# Side-chain swaps in an antibody Fv against the copper chaperone CopZ

This site on the copper chaperone CopZ poses a mixed chemical problem. Its helices present arginine, glutamate and histidine close together, while the neighbouring glycine-containing loops expose backbone. A binder has to accommodate the charges and also fit against a surface with few side chains to grip.

Target sequence: MKQQFSIEGMSCNHCAARVEETVSALDGVQKVKVNLKKANGTVKFDETKVQSEKICQAINGLGYKAEVI

Starting Fv: VH: EVKLVESGGGLVQPGGSLSLSCAASGFTFSKHYMTWVRQPPGKALEWLALILSKKMKETTEYSASVKGRFTISRDNSQSILYLQMNALRAEDSATYYCTRPLTHSYYMAYWGQGTTLTVSS VL: DIQMTQSPASLSVSVGETVTITCRATKNIYYGLAWYQQKQGRSPQLLVYAADRLVDGVPSRFSGSGSGTQFSLRINSLQSEDFGNYYCQHGRGFPLTFGGGTKLEIK

Modelled complex:
């Protein structure tokens, strides 16, 4: 499954990489691409192992605000 | 068990230099961000510097109060964090804490006991 | 830079009371706030991160809330071990800054 997320609050050169590392560590996530400039990310994942809500919660745990779009 | 032990504090004259170290154990050191935070006697906490993980190229960030005078560095093979402090001033007198944030974050989850620096003539 | 304003600066309360400490950021930090407890002569301890997430082992009488620029730490049914200093800290970006602290004293 492939899903796009808005990600607000990323303001530093390393923010995209932090989100990518955090989301990639979730079991079932296959691919993550974060665009700092557009404040979004695309995640490819196995929906039998992880849900979009858990992906949002992982990003929010860094202090950002993530929503499915 | 995550453990952080600072050392190297002491008494220094103004304009002097001192190097602090922090021995880390109980986790894969190179995979974590590390920070230094200080606290002058009876005062609030102040973040000083952060160094990223090996994978993120160990990039550094500094507070304005210490930029240009202090250098954060790490030895991943020995699991030691360093703070080189130059051009010391009386206002640098504080307890210095080595901290490890939660993974990929800037929330300081693990703290050492602190080491005390006094800058006095 | 983002400044953190913490209030009150000090509070004198009795065991069993409910306490709320507030923290305000000068810019939107979304959920990017942590709370720390520091007992006299001890290192700080992380209580709450990402505004409302309680660290494992922290008693459930502690709770964090807020987002954006306004945040609170609530301590229900205060215990004798809860007295000390409390600090907020933003983690949105650099520099990282702490609030000025709140001293919680026994009445």
């Amino acid at each position: 499954m492939k899903q796009q997320f808005s990600i607000e609050g990323m303001s530093c050169n390393h923010c995209a990489a932090r989100v990518e590392e955090t989301v990639s560590a979730l079991d079932g996530v296959q691919k993550v691409k974060v665009n700092l400039k557009k404040a979004n990310g695309t995640v490819k994942f196995d929906e039998t192992k992880v849900q979009s809500e858990k992906i949002c919660q992982a990003i929010n745990g860094l202090g950002y605000k993530a929503e499915v779009i | 068990e995550v453990k952080l032990v600072e050392s190297g504090g002491g008494l220094v004259q103004p304009g002097g230099s001192l190097s602090l170290s922090c021995a880390a154990s109980g986790f894969t050191f190179s995979k974590h961000y590390m920070t230094w935070v200080r606290q002058p006697p009876g005062k609030a906490l102040e973040w000083l510097a952060l160094i990223l993980s090996k994978k993120m190229k160990e990039t550094t960030e500094y507070s304005a109060s210490v930029k240009g005078r202090f250098t954060i560095s790490r030895d991943n093979s020995q699991s030691i964090l360093y703070l080189q402090m130059n051009a010391l001033r009386a206002e640098d007198s504080a307890t210095y804490y080595c901290t490890r944030p939660l993974t990929h974050s800037y929330y300081m989850a693990y703290w050492g006991q602190g080491t005390t620096l006094t800058v006095s003539s | 830079d983002i400044q953190m304003t913490q209030s009150p600066a000090s509070l004198s309360v009795s065991v069993g009371e409910t306490v709320t400490i507030t923290c305000r950021a000068t810019k939107n930090i979304y959920y990017g706030l942590a709370w720390y407890q520091q007992k006299q002569g001890r290192s700080p301890q992380l209580l709450v991160y990402a505004a409302d997430r309680l660290v494992d082992g922290v008693p459930s009488r502690f709770s964090g809330s807020g987002s954006g620029t306004q945040f609170s730490l609530r301590i229900n049914s205060l215990q004798s071990e809860d007295f000390g200093n409390y600090y907020c800290q933003h983690g949105r970006g650099f520099p990282l800054t702490f609030g000025g602290g709140t001293k919680l004293e026994i009445k």

The structures and every effect on binding below came from prediction, so treat them as plausible guesses rather than measurements. Numbering is sequential along each chain. Binder residues are labelled heavy or light, and all others belong to CopZ. Each step was compared with the parent, meaning the best design up to that point.

## Step 1: light R92→L

Light R92, in CDR-L3, hydrogen-bonded to the backbone of G9. The predicted outcome of the swap was a gain of affinity. Leucine gave up that bond and packed against G63 and Y64, while light R53 picked up contact with G61. A compact hydrophobic group probably suited this loop better than a long, charged one. This variant became the parent.

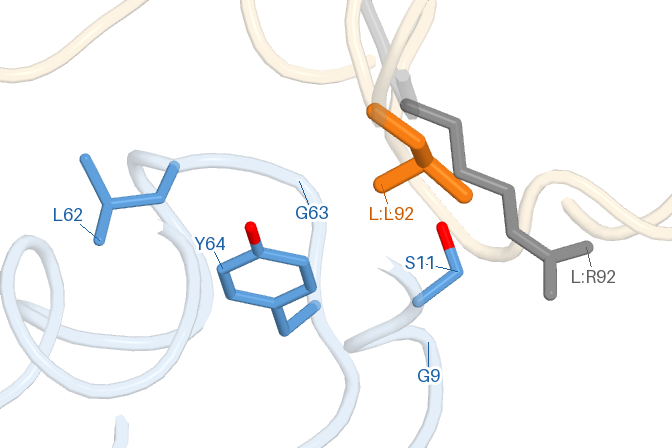
Light R92→L near G9, G63 and Y64, with the old side chain gray, the new one orange and target residues blue. These views use one predicted model apiece and draw its polar contacts as dashes; the text counts only contacts that most of the models share.

## Step 2: heavy E58→D + heavy T103→D

Neither heavy E58 (CDR-H2) nor heavy T103 (CDR-H3) had a steady target contact. Under these swaps, predicted affinity hardly moved. Heavy D58 stayed clear of CopZ and heavy D103 only grazed L62, so neither acid found a partner. The parent was kept.

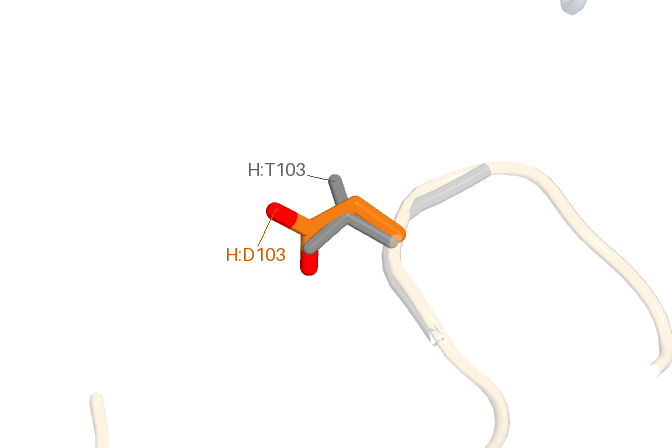
Heavy T103→D, with no target residue close enough to draw.

## Step 3: heavy L52→M

Heavy L52, in CDR-H2, rested against H14. In the methionine variant, modelled recognition of CopZ was intact but no better. Methionine covered the same histidine, apparently an even trade between similarly sized hydrophobic groups. Leucine stayed in the parent.

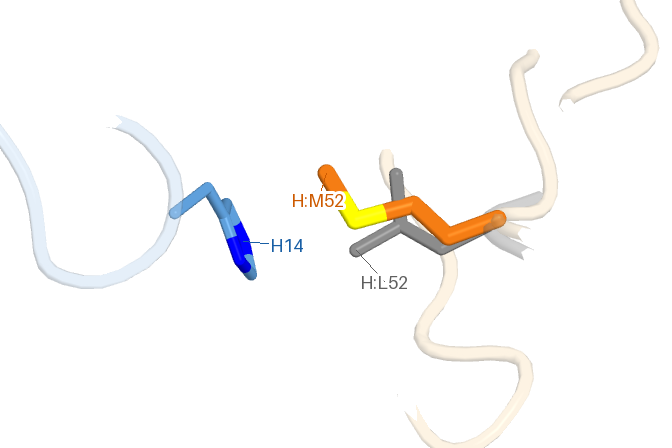
Heavy L52→M beside H14.

## Step 4: light Y31→F + light L92→F

Light Y31, in CDR-L1, lay against N60, G63 and K65 and made a backbone-to-backbone hydrogen bond with G63. Light L92 touched G63 and Y64. With both swaps made, recognition was expected to deteriorate sharply. Light F31 lost N60, and light F92 shifted to G9 and S11. Either the missing hydroxyl or the bulkier ring at light 92 could have been responsible.

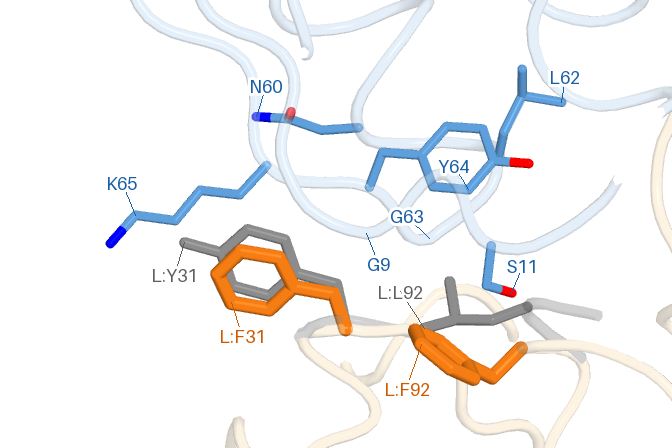
Light Y31→F + light L92→F among G9, S11, N60, G63, Y64 and K65.

## Step 5: heavy M56→W

Heavy M56, in CDR-H2, covered H14 and A17. Tryptophan brought a predicted loss of affinity. It kept both contacts and added a hydrogen bond to E21. Nearby, heavy Y33 bonded to H14 and heavy Y106 to R18, while heavy T59 lost H14. The contacts did not explain the decline, although a rigid indole may have been awkward to fit.

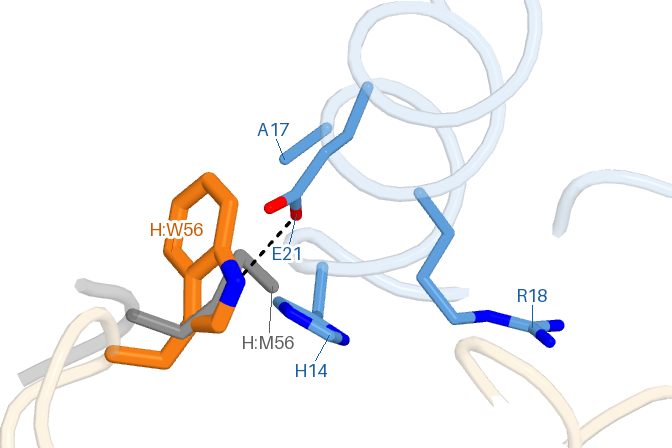
Heavy M56→W near H14, A17, R18 and E21.

## Step 6: heavy Y106→W + heavy Y107→R

In CDR-H3, heavy Y106 leaned on R18, and heavy Y107 packed against L62 and hydrogen-bonded to its backbone. Under this pair, computed affinity fell steeply. Heavy W106 reached both H14 and R18. Heavy R107 kept the backbone bond but lost the packing and brought positive charge close to R18. Repulsion was a plausible cause, though the tryptophan may have contributed.

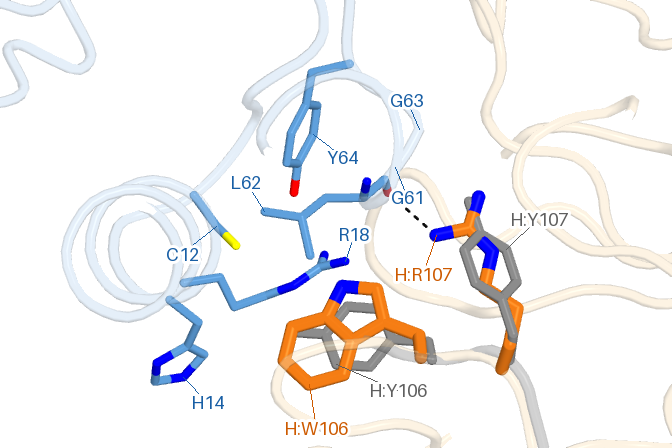
Heavy Y106→W + heavy Y107→R near H14, R18 and L62.

## Step 7: heavy H104→N

Heavy H104, in CDR-H3, touched E21 and T22 and made a backbone hydrogen bond to R18. In the asparagine variant, predicted recognition was essentially preserved. The R18 bond and E21 contact survived, and asparagine hydrogen-bonded to T22. The ring seemed dispensable, but with no gain the parent kept it.

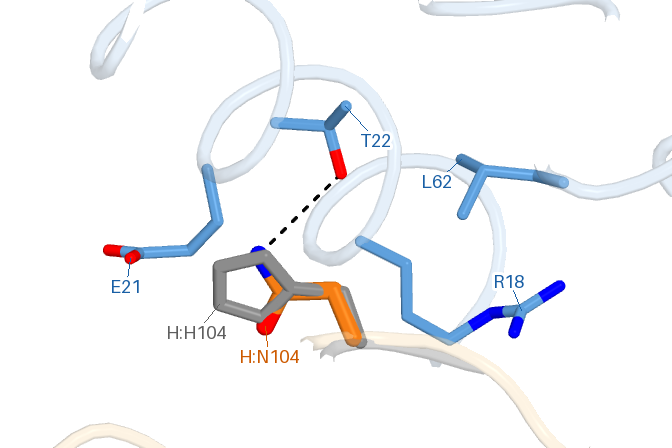
Heavy H104→N beside R18, E21 and T22.

## Step 8: heavy Y33→I + heavy K55→L

Heavy Y33 (CDR-H1) sat against R18, and heavy K55 (CDR-H2) formed a salt bridge with E21. With both replaced, recognition was expected to continue about unaltered. Heavy I33 only brushed R18, and heavy L55 touched E21 without the charge pairing. New R18 contacts from heavy M56 and heavy Y106 may have compensated. Neither swap was carried forward.

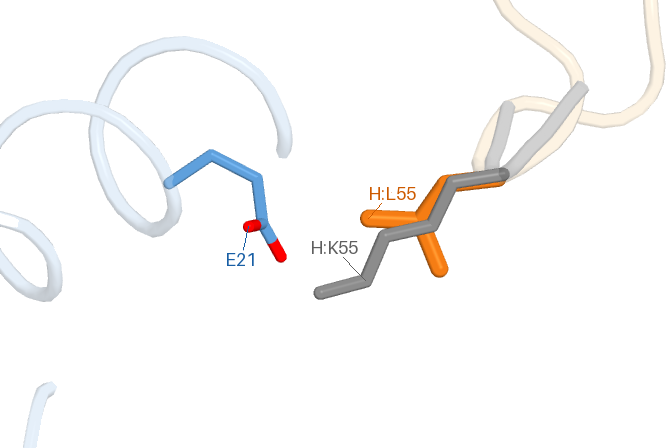
Heavy K55→L beside E21.

## Step 9: heavy Y106→R

Here the heavy-chain tyrosine lying against R18 was swapped on its own. The predicted result was a large loss of affinity. Heavy R106 still touched R18, putting like charges together. Heavy T59 lost H14, heavy H104 lost T22 and light L92 lost G63, as though repulsion had loosened the wider interface.

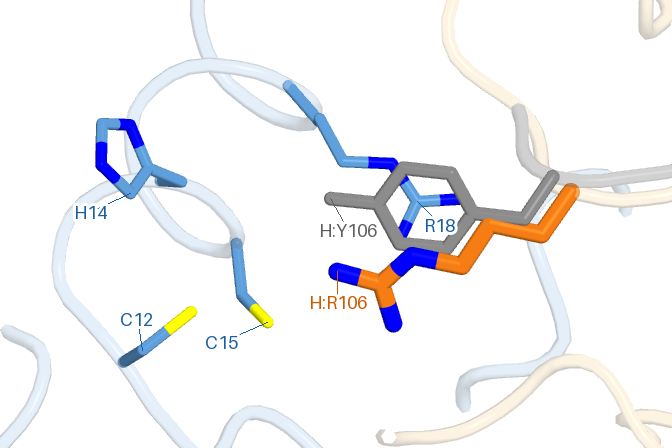
Heavy Y106→R near H14, C15 and R18.

## Step 10: heavy L52→V + heavy H104→Q

Heavy L52 covered H14, while heavy H104 met R18, E21 and T22. Under these swaps, modelled affinity moved downward. Valine still touched H14, and glutamine held R18 and E21 but not T22. Shorter reach at heavy 52 or the missing T22 contact could have accounted for it.

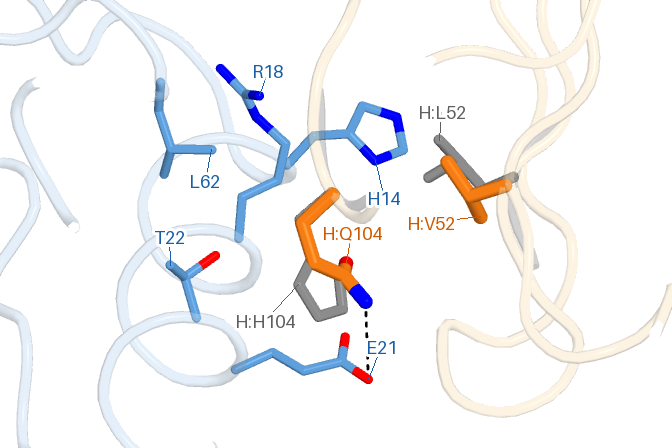
Heavy L52→V + heavy H104→Q around H14, R18, E21 and T22.

## Step 11: light Y31→M

The light Y31 side chain spanned N60, G63 and K65. In the methionine variant, predicted recognition was poorer. The G63 packing and backbone bond remained, but N60 and K65 were lost, and a new bond from heavy Y106 to R18 did not make up for them. A narrow, flexible chain probably could not cover what the ring had.

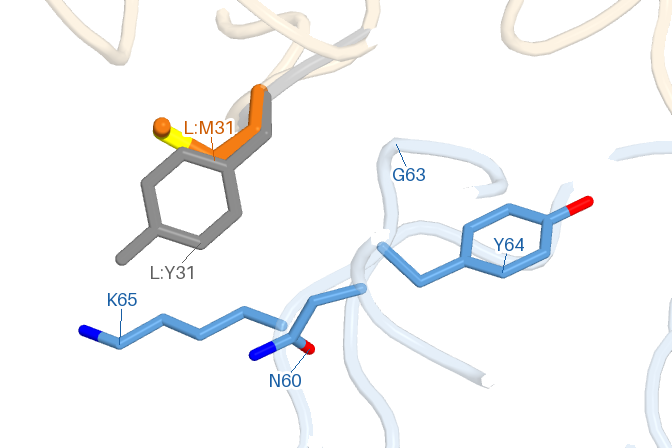
Light Y31→M near N60, G63 and K65.

## Step 12: heavy Y106→L + light L92→K

Heavy Y106 contacted R18, and light L92 contacted G63 and Y64. With both swapped, recognition was expected to deteriorate. Heavy L106 stayed on R18, but light K92 left its loop contacts for G9, and heavy M56 lost A17. The lysine resembled the original arginine, which made it a suspect, though this pair could not separate the effects.

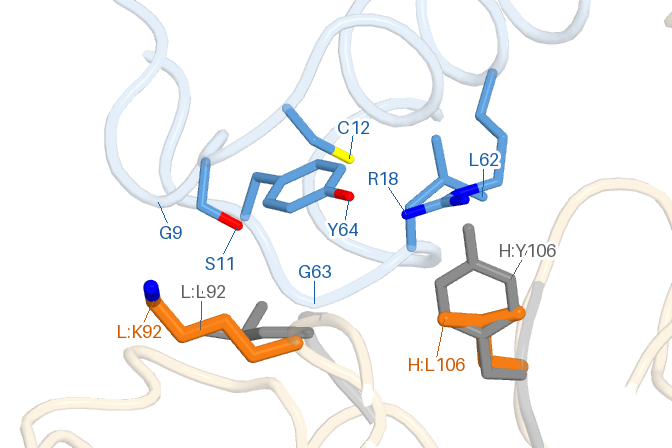
Heavy Y106→L + light L92→K near G9, R18, G63 and Y64.

## Step 13: light Y30→F + light Y31→K

Light Y30, in CDR-L1, packed against E8, G9 and K65, next to light Y31 on N60, G63 and K65. The prediction was a severe loss of affinity. Both replacements lost K65, and light K31 also lost N60. Stripped packing and a lysine placed near K65 may both have hurt, despite new heavy-chain contacts with H14 and E21.

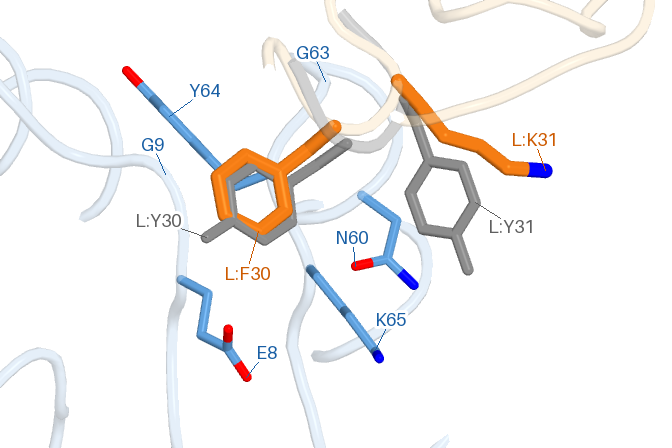
Light Y30→F + light Y31→K around E8, G9, N60, G63 and K65.

## Step 14: light Y30→R

Light Y30 lay across E8, G9 and K65. Under the arginine swap, predicted affinity dropped a long way. The complex could not be modelled reliably, so the new contacts were unknown. Arginine might in principle pair with E8, but it also removed the ring and added positive charge near K65.

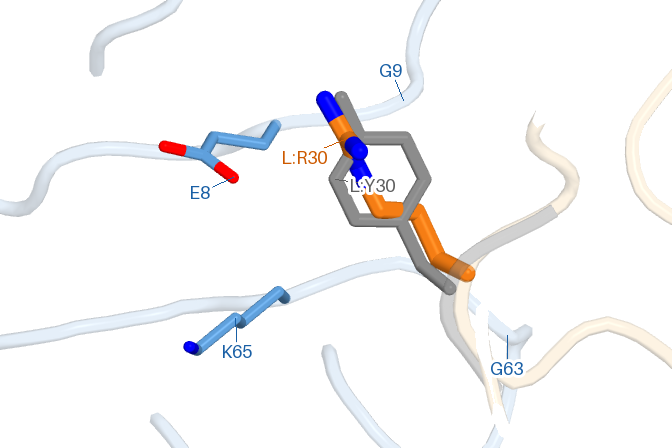
Light Y30→R with E8, G9, G63 and K65.

## Step 15: heavy S105→Y + light G32→Y

Heavy S105 (CDR-H3) only skimmed R18 and L62, while light G32 (CDR-L1) hydrogen-bonded to G63, backbone to backbone. In the double-tyrosine variant, computed recognition was much poorer. No dependable binding pose emerged. Crowding seemed likely where such small residues had approached the target, but neither swap was tested alone.

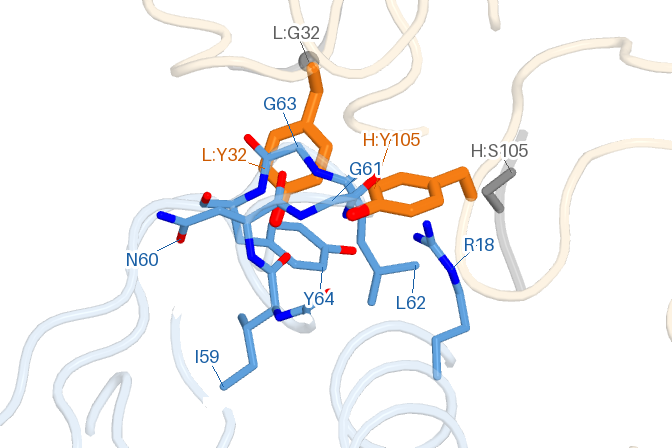
Heavy S105→Y + light G32→Y laid onto the parent's pose, near R18, L62 and G63.

## Step 16: light Y31→G

This swap removed the light-chain ring that covered N60, G63 and K65. Without it, recognition was expected to weaken. Only the backbone bond to G63 remained. As with methionine, that bond evidently could not replace broad side-chain packing.

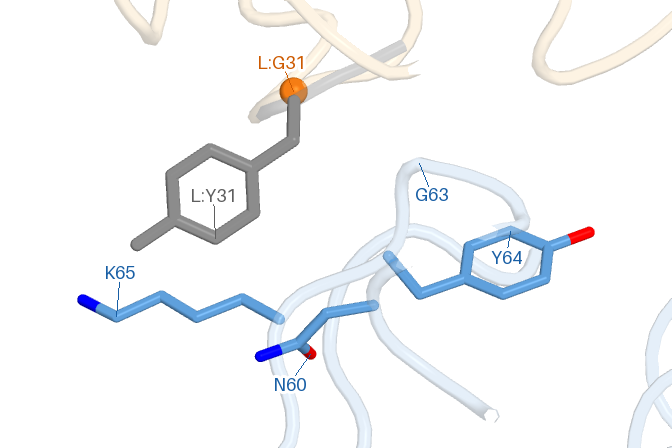
Light Y31→G near N60, G63 and K65.

## Step 17: heavy L52→M + heavy Y106→L

Heavy L52 rested on H14 and heavy Y106 on R18. The predicted outcome was a gain of affinity, and both swaps were kept. Each new residue retained its predecessor's partner, so the contacts did not explain the gain. Methionine alone had been neutral in step 3, which pointed to heavy L106 or to the combination. Leucine may have fitted the aliphatic stem of R18 more easily, and this result added suspicion to light K92 in step 12.

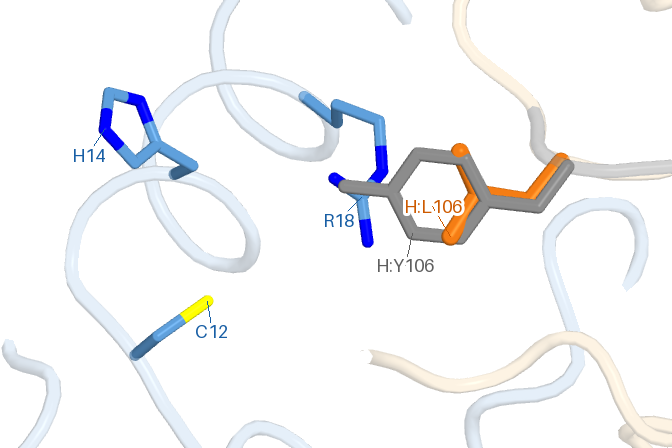
Heavy Y106→L near C12, H14 and R18.

## The resulting design

The best design carried light R92→L + heavy L52→M + heavy Y106→L. It was predicted to bind far better than the start, with a confidently modelled interface.

Final Fv: VH: EVKLVESGGGLVQPGGSLSLSCAASGFTFSKHYMTWVRQPPGKALEWLALIMSKKMKETTEYSASVKGRFTISRDNSQSILYLQMNALRAEDSATYYCTRPLTHSLYMAYWGQGTTLTVSS VL: DIQMTQSPASLSVSVGETVTITCRATKNIYYGLAWYQQKQGRSPQLLVYAADRLVDGVPSRFSGSGSGTQFSLRINSLQSEDFGNYYCQHGLGFPLTFGGGTKLEIK

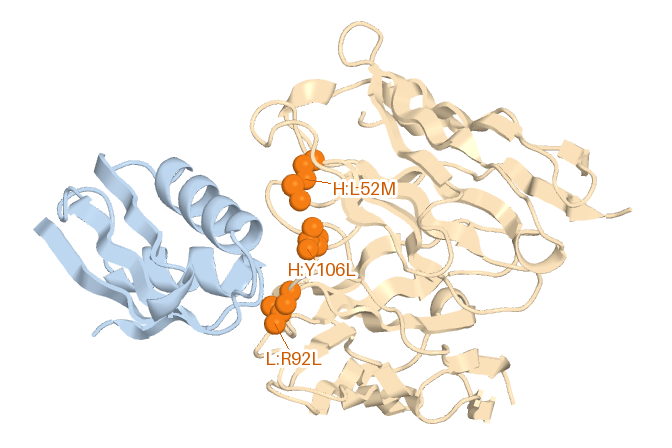
The whole final complex, with CopZ pale blue, the Fv pale orange and the side chains that differ from the start as orange spheres.

## What CopZ wants from a binder

On the loop side, the predictions favored tyrosines at light 30 and 31, covering E8, G9, N60, G63 and K65. They favored leucine at light 92 against G63 and Y64, and supported keeping light G32 for its close backbone approach to G63.

On the helix side, they favored uncharged packing around R18 and L62, with leucine at heavy 106 and tyrosine at heavy 107. Methionines at heavy 52 and 56 suited H14. Heavy 104 accepted histidine or asparagine, both of which reached T22, and the heavy K55 salt bridge appeared replaceable in the one pair tested.

The predictions argued against positive charge beside R18 or K65, tryptophan at heavy 56, and putting large rings at heavy 105 and light 32 together. Extra hydrogen bonds were a poor guide on their own, since several variants gained them and were still predicted to bind less well.